The target is a glyoxalase-like domain-containing protein from Actinomycetes.

Target sequence: MKGAFVLANNPGLYRQIEAVLVPAGGRTAADQTVQVEDKSGFLFTVFGVIGPEHDLRAAPTDVRGDVSGLDQSTATACWVECRSEALFVRWVRAIASRRPDPTWVLDGDGVLWSADSLDASGLVL

Starting binder sequence: MEKIFAFLKKLKESGILEEMMNDDDFDAEEYREKLNDDEDVEFTLSLGYKMKNKNGDVTKKYFAVRTPDELFKLTVDVETGELTLSSN

Modelled complex:
Amino acid sequence: MKGAFVLANNPGLYRQIEAVLVPAGGRTAADQTVQVEDKSGFLFTVFGVIGPEHDLRAAPTDVRGDVSGLDQSTATACWVECRSEALFVRWVRAIASRRPDPTWVLDGDGVLWSADSLDASGLVL
Amino acid sequence: MEKIFAFLKKLKESGILEEMMNDDDFDAEEYREKLNDDEDVEFTLSLGYKMKNKNGDVTKKYFAVRTPDELFKLTVDVETGELTLSSN
């Protein structure tokens, strides 16, 4: 399973992501699910309903960018399944630019990133 | 619609559904060729998340299934193998 969490202090996070992806050709499914495909066939799939088993409150293994505003204990999270780091960074930056509040990412190695500091070469999905 | 039901049947009959139920590291890409060996229908399967009960046992897994025409949410009951298909 390849992916990362997108985090915000805003409970409307999924709806804000959907509002970015649908105009760009994103397809939706029930229970807060939206997916886009790039020209190479890679998928960026967002799930707004996630299980309680995800440990979003653990101390990150490292930090990139300004994460001081994030409260991990109360943050809203979406899971993103994506196998392409470049595609992931492109969409998360686009999402962040359209959102009124900060956007963060918790990657597969437990590194916490601000969206504007995302780097496809360092990101672990 | 009949193609999505044929796809679900293939998941059950090929043994892929057992992997979806039991493998916490399930990777749909490893099965892409097998899932799409039929003529001109292409389905893409993505694992989304797992639902646990109070004891920490996984009870359901949620997948996205993409067809040329639409996206479905597929729910798998991990104890029974029952499949529920939802769309917007």
């Amino acid at each position: 399973m390849k992916g990362a969490f997108v985090l915000a202090n805003n409970p409307g996070l999924y709806r804000q992501i959907e509002a970015v992806l649908v105009p760009a050709g994103g397809r939706t499914a029930a229970d807060q699910t939206v997916q886009v495909e790039d020209k190479s066939g890679f998928l960026f799939t967002v799930f707004g309903v996630i299980g309680p088993e995800h440990d979003l409150r653990a101390a990150p293994t490292d930090v990139r960018g300004d994460v001081s505003g994030l409260d991990q204990s109360t943050a809203t999270a979406c899971w993103v399944e994506c196998r392409s780091e470049a595609l992931f960074v492109r969409w998360v930056r686009a999402i962040a630019s359209r959102r009124p509040d900060p956007t963060w990412v918790l990657d597969g190695d437990g590194v916490l990133w601000s969206a504007d500091s995302l780097d496809a070469s360092g990101l672990v999905l | 619609m009949e193609k999505i039901f044929a796809f679900l049947k293939k998941l059950k009959e090929s043994g892929i559904l057992e992997e979806m139920m039991n493998d916490d590291d399930f990777d749909a890409e490893e099965y892409r060729e097998k899932l799409n060996d039929d003529e001109d229908v292409e389905f893409t399967l993505s694992l989304g998340y797992k639902m646990k009960n109070k004891n920490g046992d996984v009870t359901k897994k949620y997948f996205a299934v993409r067809t040329p025409d639409e996206l479905f949410k597929l729910t798998v009951d991990v104890e029974t193998g029952e499949l529920t298909l939802s769309s917007n």

Every structure and every effect on binding described here is a computer prediction, not a measurement.

## Step 1: D27I/K73Y

With D27I/K73Y in the starting binder, computed binding goes down. In the baseline, binder D27 forms a salt bridge with target R83, while binder K73 lies against target D31 and pairs with its charge. Neither isoleucine nor tyrosine can make these ionic bonds, and the variant cannot be placed reliably on the target. Either substitution could be responsible.

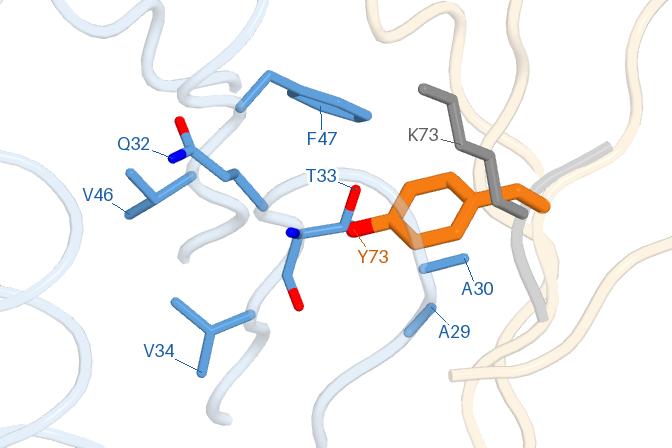
K73Y is overlaid on the baseline pose near target A29, A30, Q32 and T33, with the old side chain gray, the new one orange and target residues blue. The close-ups each come from a single predicted structure, whose polar contacts are dashed; the description keeps to bonds found in a majority of the models.

## Step 2: G48Y

G48Y lowers computed binding. Binder G48, in the first strand, makes a backbone hydrogen bond to target W79. With tyrosine there, no dependable binding mode emerges. Glycine lets a backbone come very close to its partner, so an aromatic ring may simply not fit.

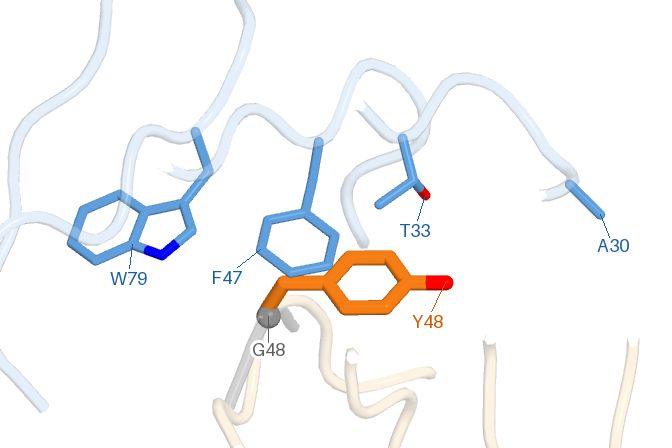
G48Y is overlaid on the baseline pose, with target A30, T33, F47 and W79.

## Step 3: L71Q

Computed binding falls with L71Q. Binder L71 sits in the third strand and nestles against target R27, T28, A29, V34 and Q35. Glutamine is similar in size but ends in a polar amide, and it leaves the complex poorly defined. The patch probably favors a nonpolar side chain that can cover the alanine, the valine and the carbon-rich parts of their neighbors.

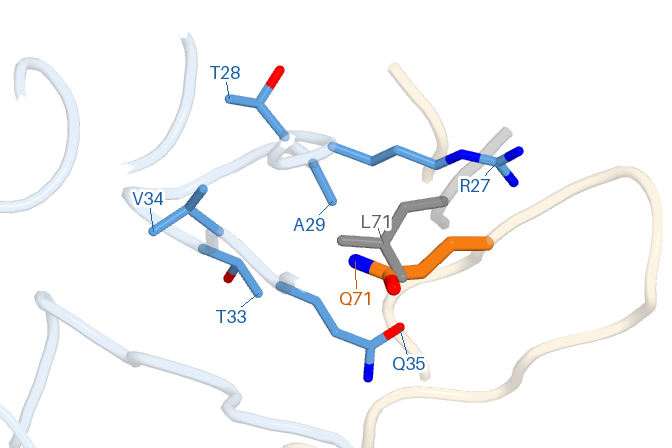
L71Q is shown with target R27, T28, A29, V34 and Q35.

## Step 4: L71T/N88Q

The pair L71T/N88Q also sends computed binding down. Binder N88, the last residue of the chain, rests on target T28 and A29 and hydrogen-bonds to T28 and the backbone of A29. Glutamine extends that amide by a carbon, while threonine shortens the side chain at binder position 71. Both might disturb the fit to the same target strand, but the uncertain pose does not show which matters.

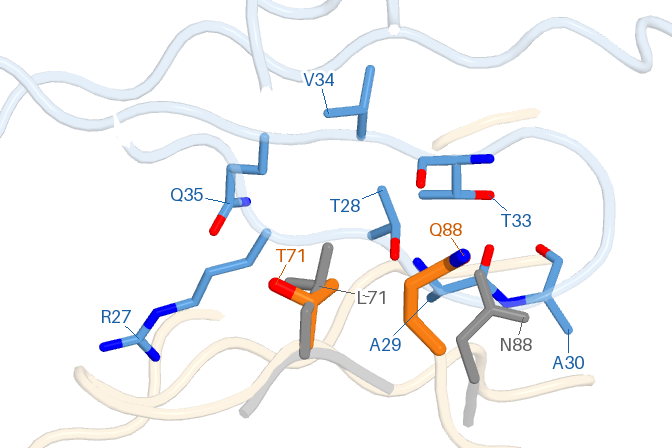
L71T/N88Q is overlaid on the baseline pose beside target R27 to A30 and T33 to Q35.

## Step 5: L71R

When L71R is made alone, computed binding drops. The leucine's snug contacts give way to an unresolved interface. Arginine brings a long, positively charged side chain close to target R27, so repulsion may add to the loss of nonpolar packing suspected for glutamine.

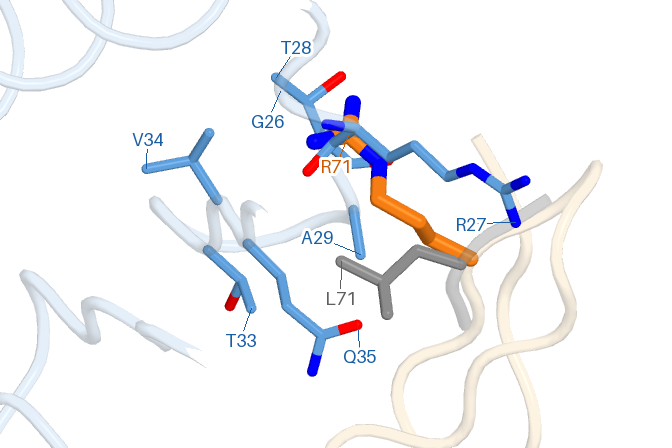
L71R is overlaid on the baseline pose near target R27, T28, A29, V34 and Q35.

## Step 6: K52L/L71A

K52L/L71A takes computed binding down, and the binder finds no convincing position. In the baseline, binder K52 leans on target E53. Leucine removes a positive charge beside that acid, and alanine removes most of the side chain with which binder L71 covers its patch. Either loss is a plausible cause.

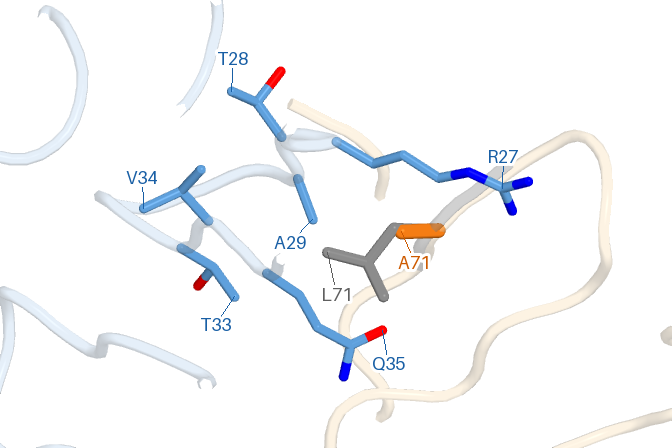
L71A is overlaid on the baseline pose, with target R27, T28, A29, V34 and Q35.

## Step 7: K52H/L71W

Computed binding declines with K52H/L71W. Histidine is shorter than lysine and mostly neutral, which may make it a poorer neighbor for target E53. Tryptophan keeps binder position 71 hydrophobic but is much bulkier than leucine. The model settles on no clear arrangement, hinting that shape matters there too, although the change at binder position 52 clouds that reading.

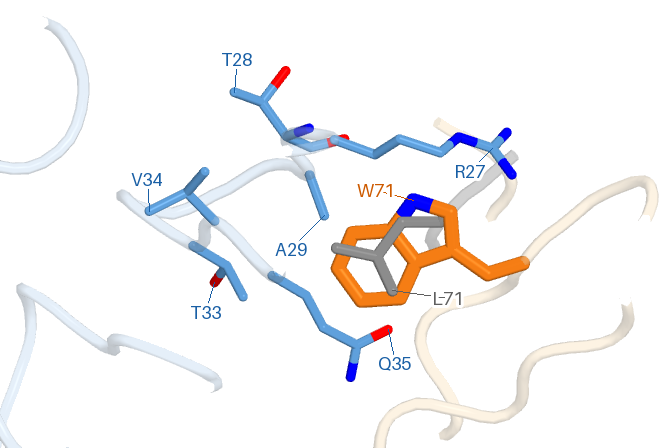
L71W is shown among target R27, T28, A29, V34 and Q35.

## Step 8: E29D

E29D leaves computed binding about the same. Binder E29, in the third helix, lies against target R83, and the shorter aspartate forms a salt bridge with it. Elsewhere, binder K50 loses its backbone hydrogen bond to target E53, and binder K52 loses contact with the same residue. The gain and the losses may cancel, and the substitution is not kept.

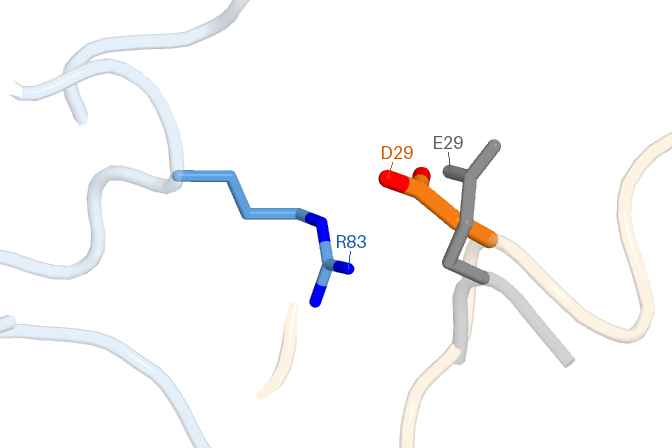
E29D is shown next to target R83.

## Step 9: E29L/N88W

With E29L/N88W, computed binding goes down. Leucine removes an acid near target R83, and tryptophan replaces the small amide that hydrogen-bonds to target T28 and A29. Both sites seem better suited to polar groups, but the placement of this variant is too doubtful to assign the loss to one of them.

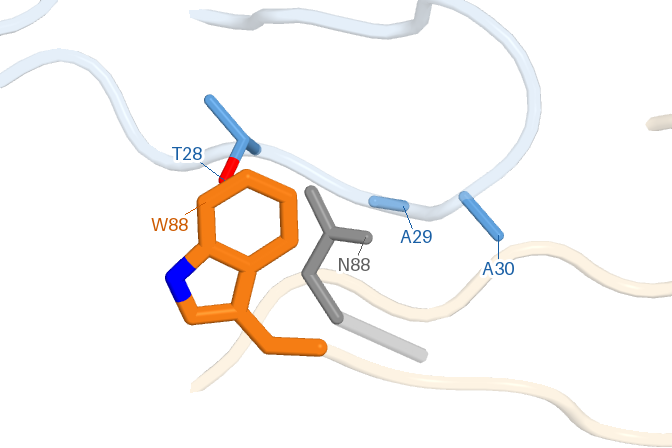
N88W is shown with target T28, A29 and A30.

## Step 10: G48E/Y49F

G48E/Y49F reduces computed binding and yields no trustworthy complex. Binder Y49 rests on target V49 and I50, and phenylalanine keeps its ring while dropping the hydroxyl. Glutamate adds bulk and charge at binder G48, whose backbone bonds to target W79. Crowding at the glycine would fit step 2 as well, though the missing hydroxyl could contribute.

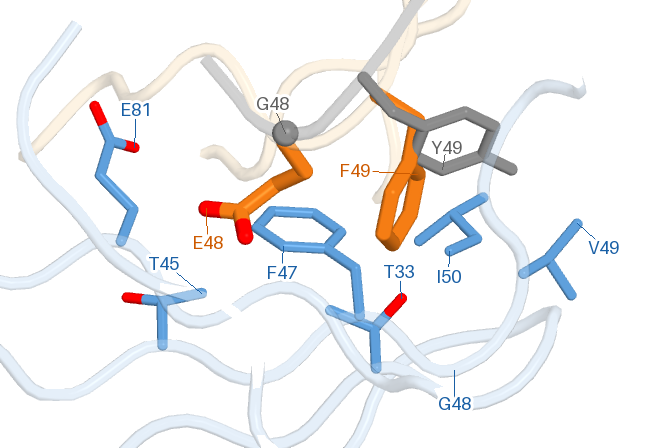
G48E/Y49F is overlaid on the baseline pose near target T45, F47, G48, V49, I50 and E81.

## Step 11: T44F

After T44F, computed binding is lower. Binder T44, in the first strand, touches target L43. Phenylalanine might seem a natural partner for a leucine, yet the binder's position becomes uncertain. The ring may be too large, or the strand may benefit from threonine's branched shape; the contacts do not decide this.

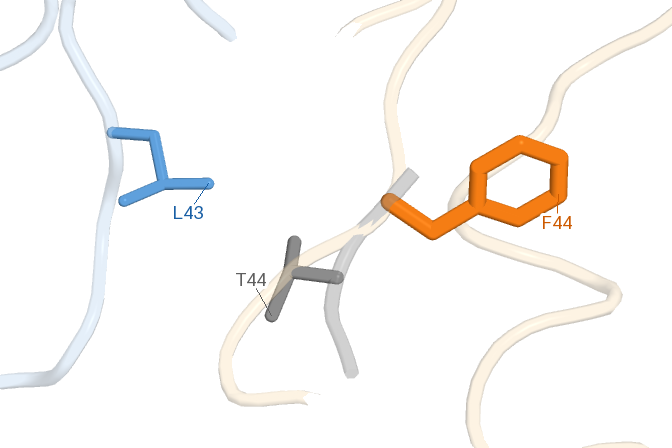
T44F is overlaid on the baseline pose beside target L43.

## Step 12: A64S/L71V

Computed binding goes down with A64S/L71V. Binder A64, in the second strand, sits against target F47, so serine puts a hydroxyl at a nonpolar contact. Valine remains hydrophobic but has less reach than binder L71. These modest changes together leave no well-supported pose, suggesting little tolerance at one or both sites.

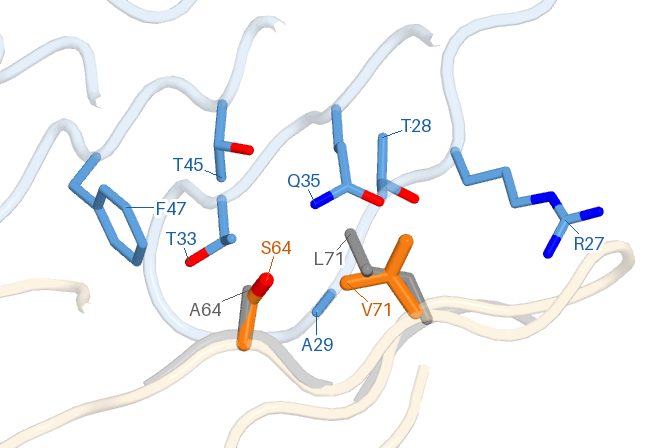
A64S/L71V is overlaid on the baseline pose near target R27, T28, A29, Q35 and F47.

## Step 13: D27Y

D27Y makes little difference to computed binding. The salt bridge from binder D27 to target R83 is replaced by tyrosine resting against the arginine, a common pairing for aromatic rings. Binder N88 gains a hydrogen bond to the backbone of target T28. Meanwhile, binder E29 leaves target R83, binder K52 leaves target E53, and binder L47 loses its backbone bond to target E81.

The salt bridge therefore appears replaceable, at least by tyrosine. The starting design remains the baseline.

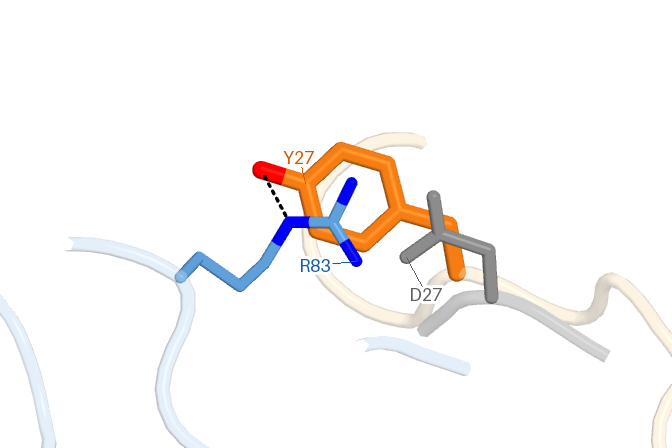
D27Y is shown beside target R83.

## Step 14: E13D/S86K

With E13D/S86K, computed binding goes up sharply. Binder position 13, in the first helix, has no lasting contact with the target as either acid. Binder S86, in the fourth strand, only grazes target A30, whereas lysine lies along A30 and reaches target D31 to form a salt bridge. This makes S86K the likelier source of the gain, though it is not tested alone.

The first strand also adjusts. Binder S46 now touches target T45, and binder Y49 meets target W79 and trades its packing on target I50 for a hydrogen bond to that residue's backbone. Backbone bonds from binder L47 to target E81 and from binder K50 to target E53 disappear. Both substitutions enter the new baseline.

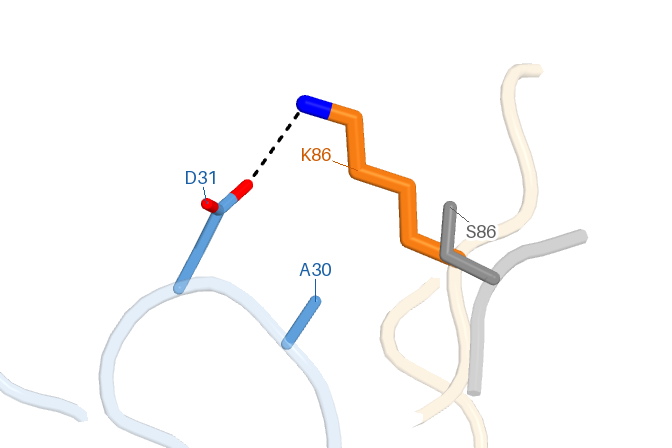
S86K is shown with target A30 and D31.

## Step 15: Y62I/R66E

Y62I/R66E brings computed binding far below the new baseline, with no credible docking arrangement. Binder Y62 only brushes target F47. Binder R66 does more: despite lying near the like-charged target R27, it packs against and hydrogen-bonds to target Q35 and forms a salt bridge with target E37. Glutamate would face E37 with the same charge, a likely cost, although Y62I may also disturb the second strand.

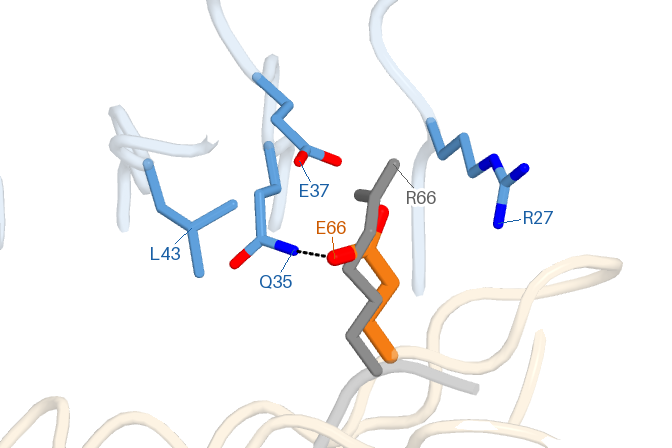
R66E is shown with target R27, Q35, E37 and L43.

## Step 16: K86W

Computed binding drops steeply with K86W. The lysine's contact with target A30 and salt bridge to target D31 are reduced to a glancing touch of tryptophan on A30. Binder K73 picks up a salt bridge to D31, but that evidently does not compensate. This single substitution supports the idea that binder position 86 benefits from a flexible, positive side chain, and that bulk is no substitute.

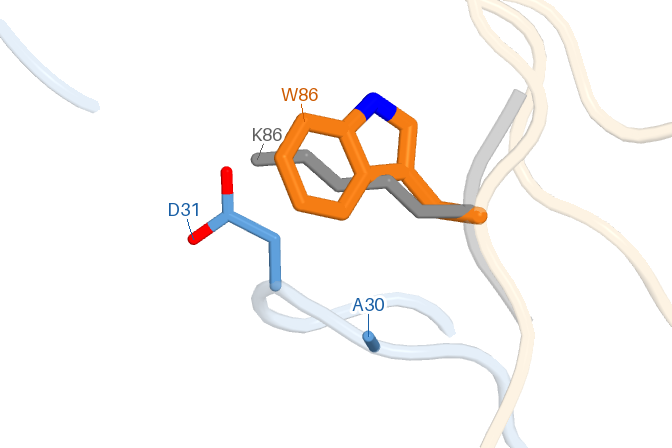
K86W is shown near target A30 and D31.

## Step 17: L47R/K73W

L47R/K73W causes a large fall in computed binding. In the baseline, binder L47 touches target M1 and makes a backbone hydrogen bond to target W79, while binder K73 lies on target D31 and bonds to its backbone.

The variant adopts a different pose. Its arginine meets target G108, V124 and the backbone of L125, and its tryptophan lies against target F5, V49 and W79. These contacts belong to a displaced binder, so they say little about how either residue would fit the original site.

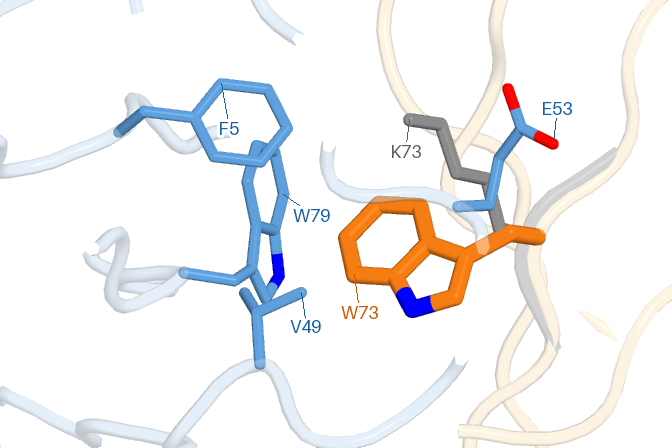
K73W is shown with the old binder overlaid on the new pose, near target F5, V49, E53 and W79.

## Step 18: L47S

Computed binding rises strongly with L47S. Serine gives up the leucine's contact with target M1, keeps the backbone hydrogen bond to target W79 and restores the one to target E81. Binder S46 also gains a hydrogen bond to target E81, and binder Y49 now rests on target G48. The smaller side chain probably lets the first strand settle more closely against the target, which would outweigh the lost nonpolar contact. L47S joins the baseline.

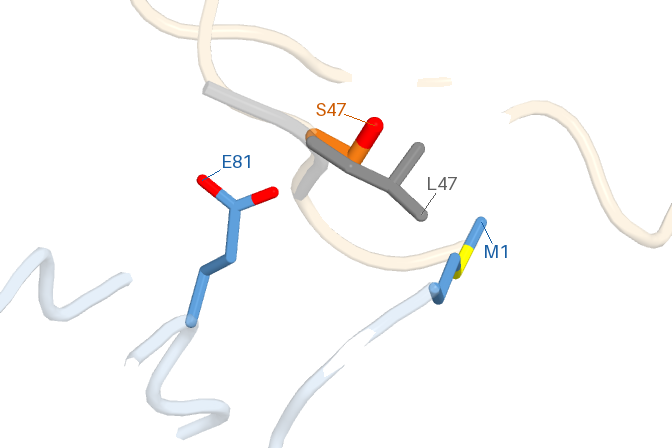
L47S is shown with target M1 and E81.

## What the predictions favor

The best design carries E13D/L47S/S86K. Its computed binding is far above that of the start, and its interface is predicted with confidence.

Final binder sequence: MEKIFAFLKKLKDSGILEEMMNDDDFDAEEYREKLNDDEDVEFTLSSGYKMKNKNGDVTKKYFAVRTPDELFKLTVDVETGELTLKSN

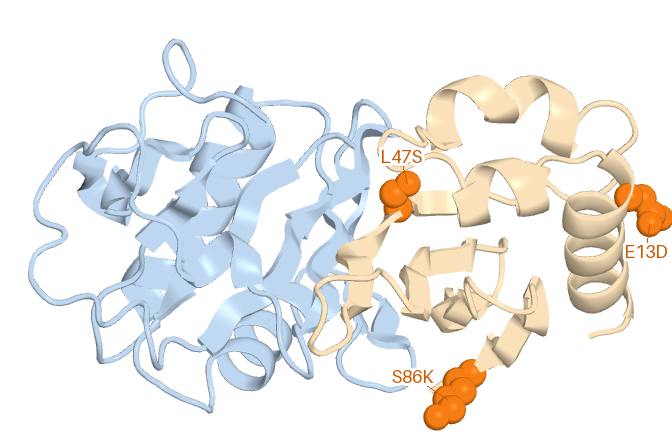
The final complex shows the target in pale blue, the binder in pale orange and the side chains that differ from the start as orange spheres.

The predictions favor a binder whose first strand lies close to target W79 and E81. That means a small residue, serine, at binder position 47, with glycine retained at 48 and S46 available for hydrogen bonds. Binder Y49 supplies the aromatic packing, against target F47, G48, V49 and W79, while binder A64 also meets F47.

On the target patch formed by R27, T28, A29, V34 and Q35, leucine is preferred at binder position 71. Glutamine and arginine each lower computed binding, as do threonine, alanine, valine and tryptophan in combination with other substitutions. Nearby, the amide of binder N88 hydrogen-bonds to target T28.

The target's acids are matched by long, positive side chains: binder K86 with target D31, binder R66 with target E37, and binder K52 with target D55. Of these, K86 has the most direct support. The site around target R83 is more forgiving, accepting aspartate or tyrosine at binder position 27 and either acid at 29.

The results argue against large aromatics at binder positions 44, 48 and 86 and, less directly, against reversing the charge at 66 or replacing K73 with a ring. Overall, the models favor a close backbone fit, nonpolar residues of the right size and well-placed complementary charges.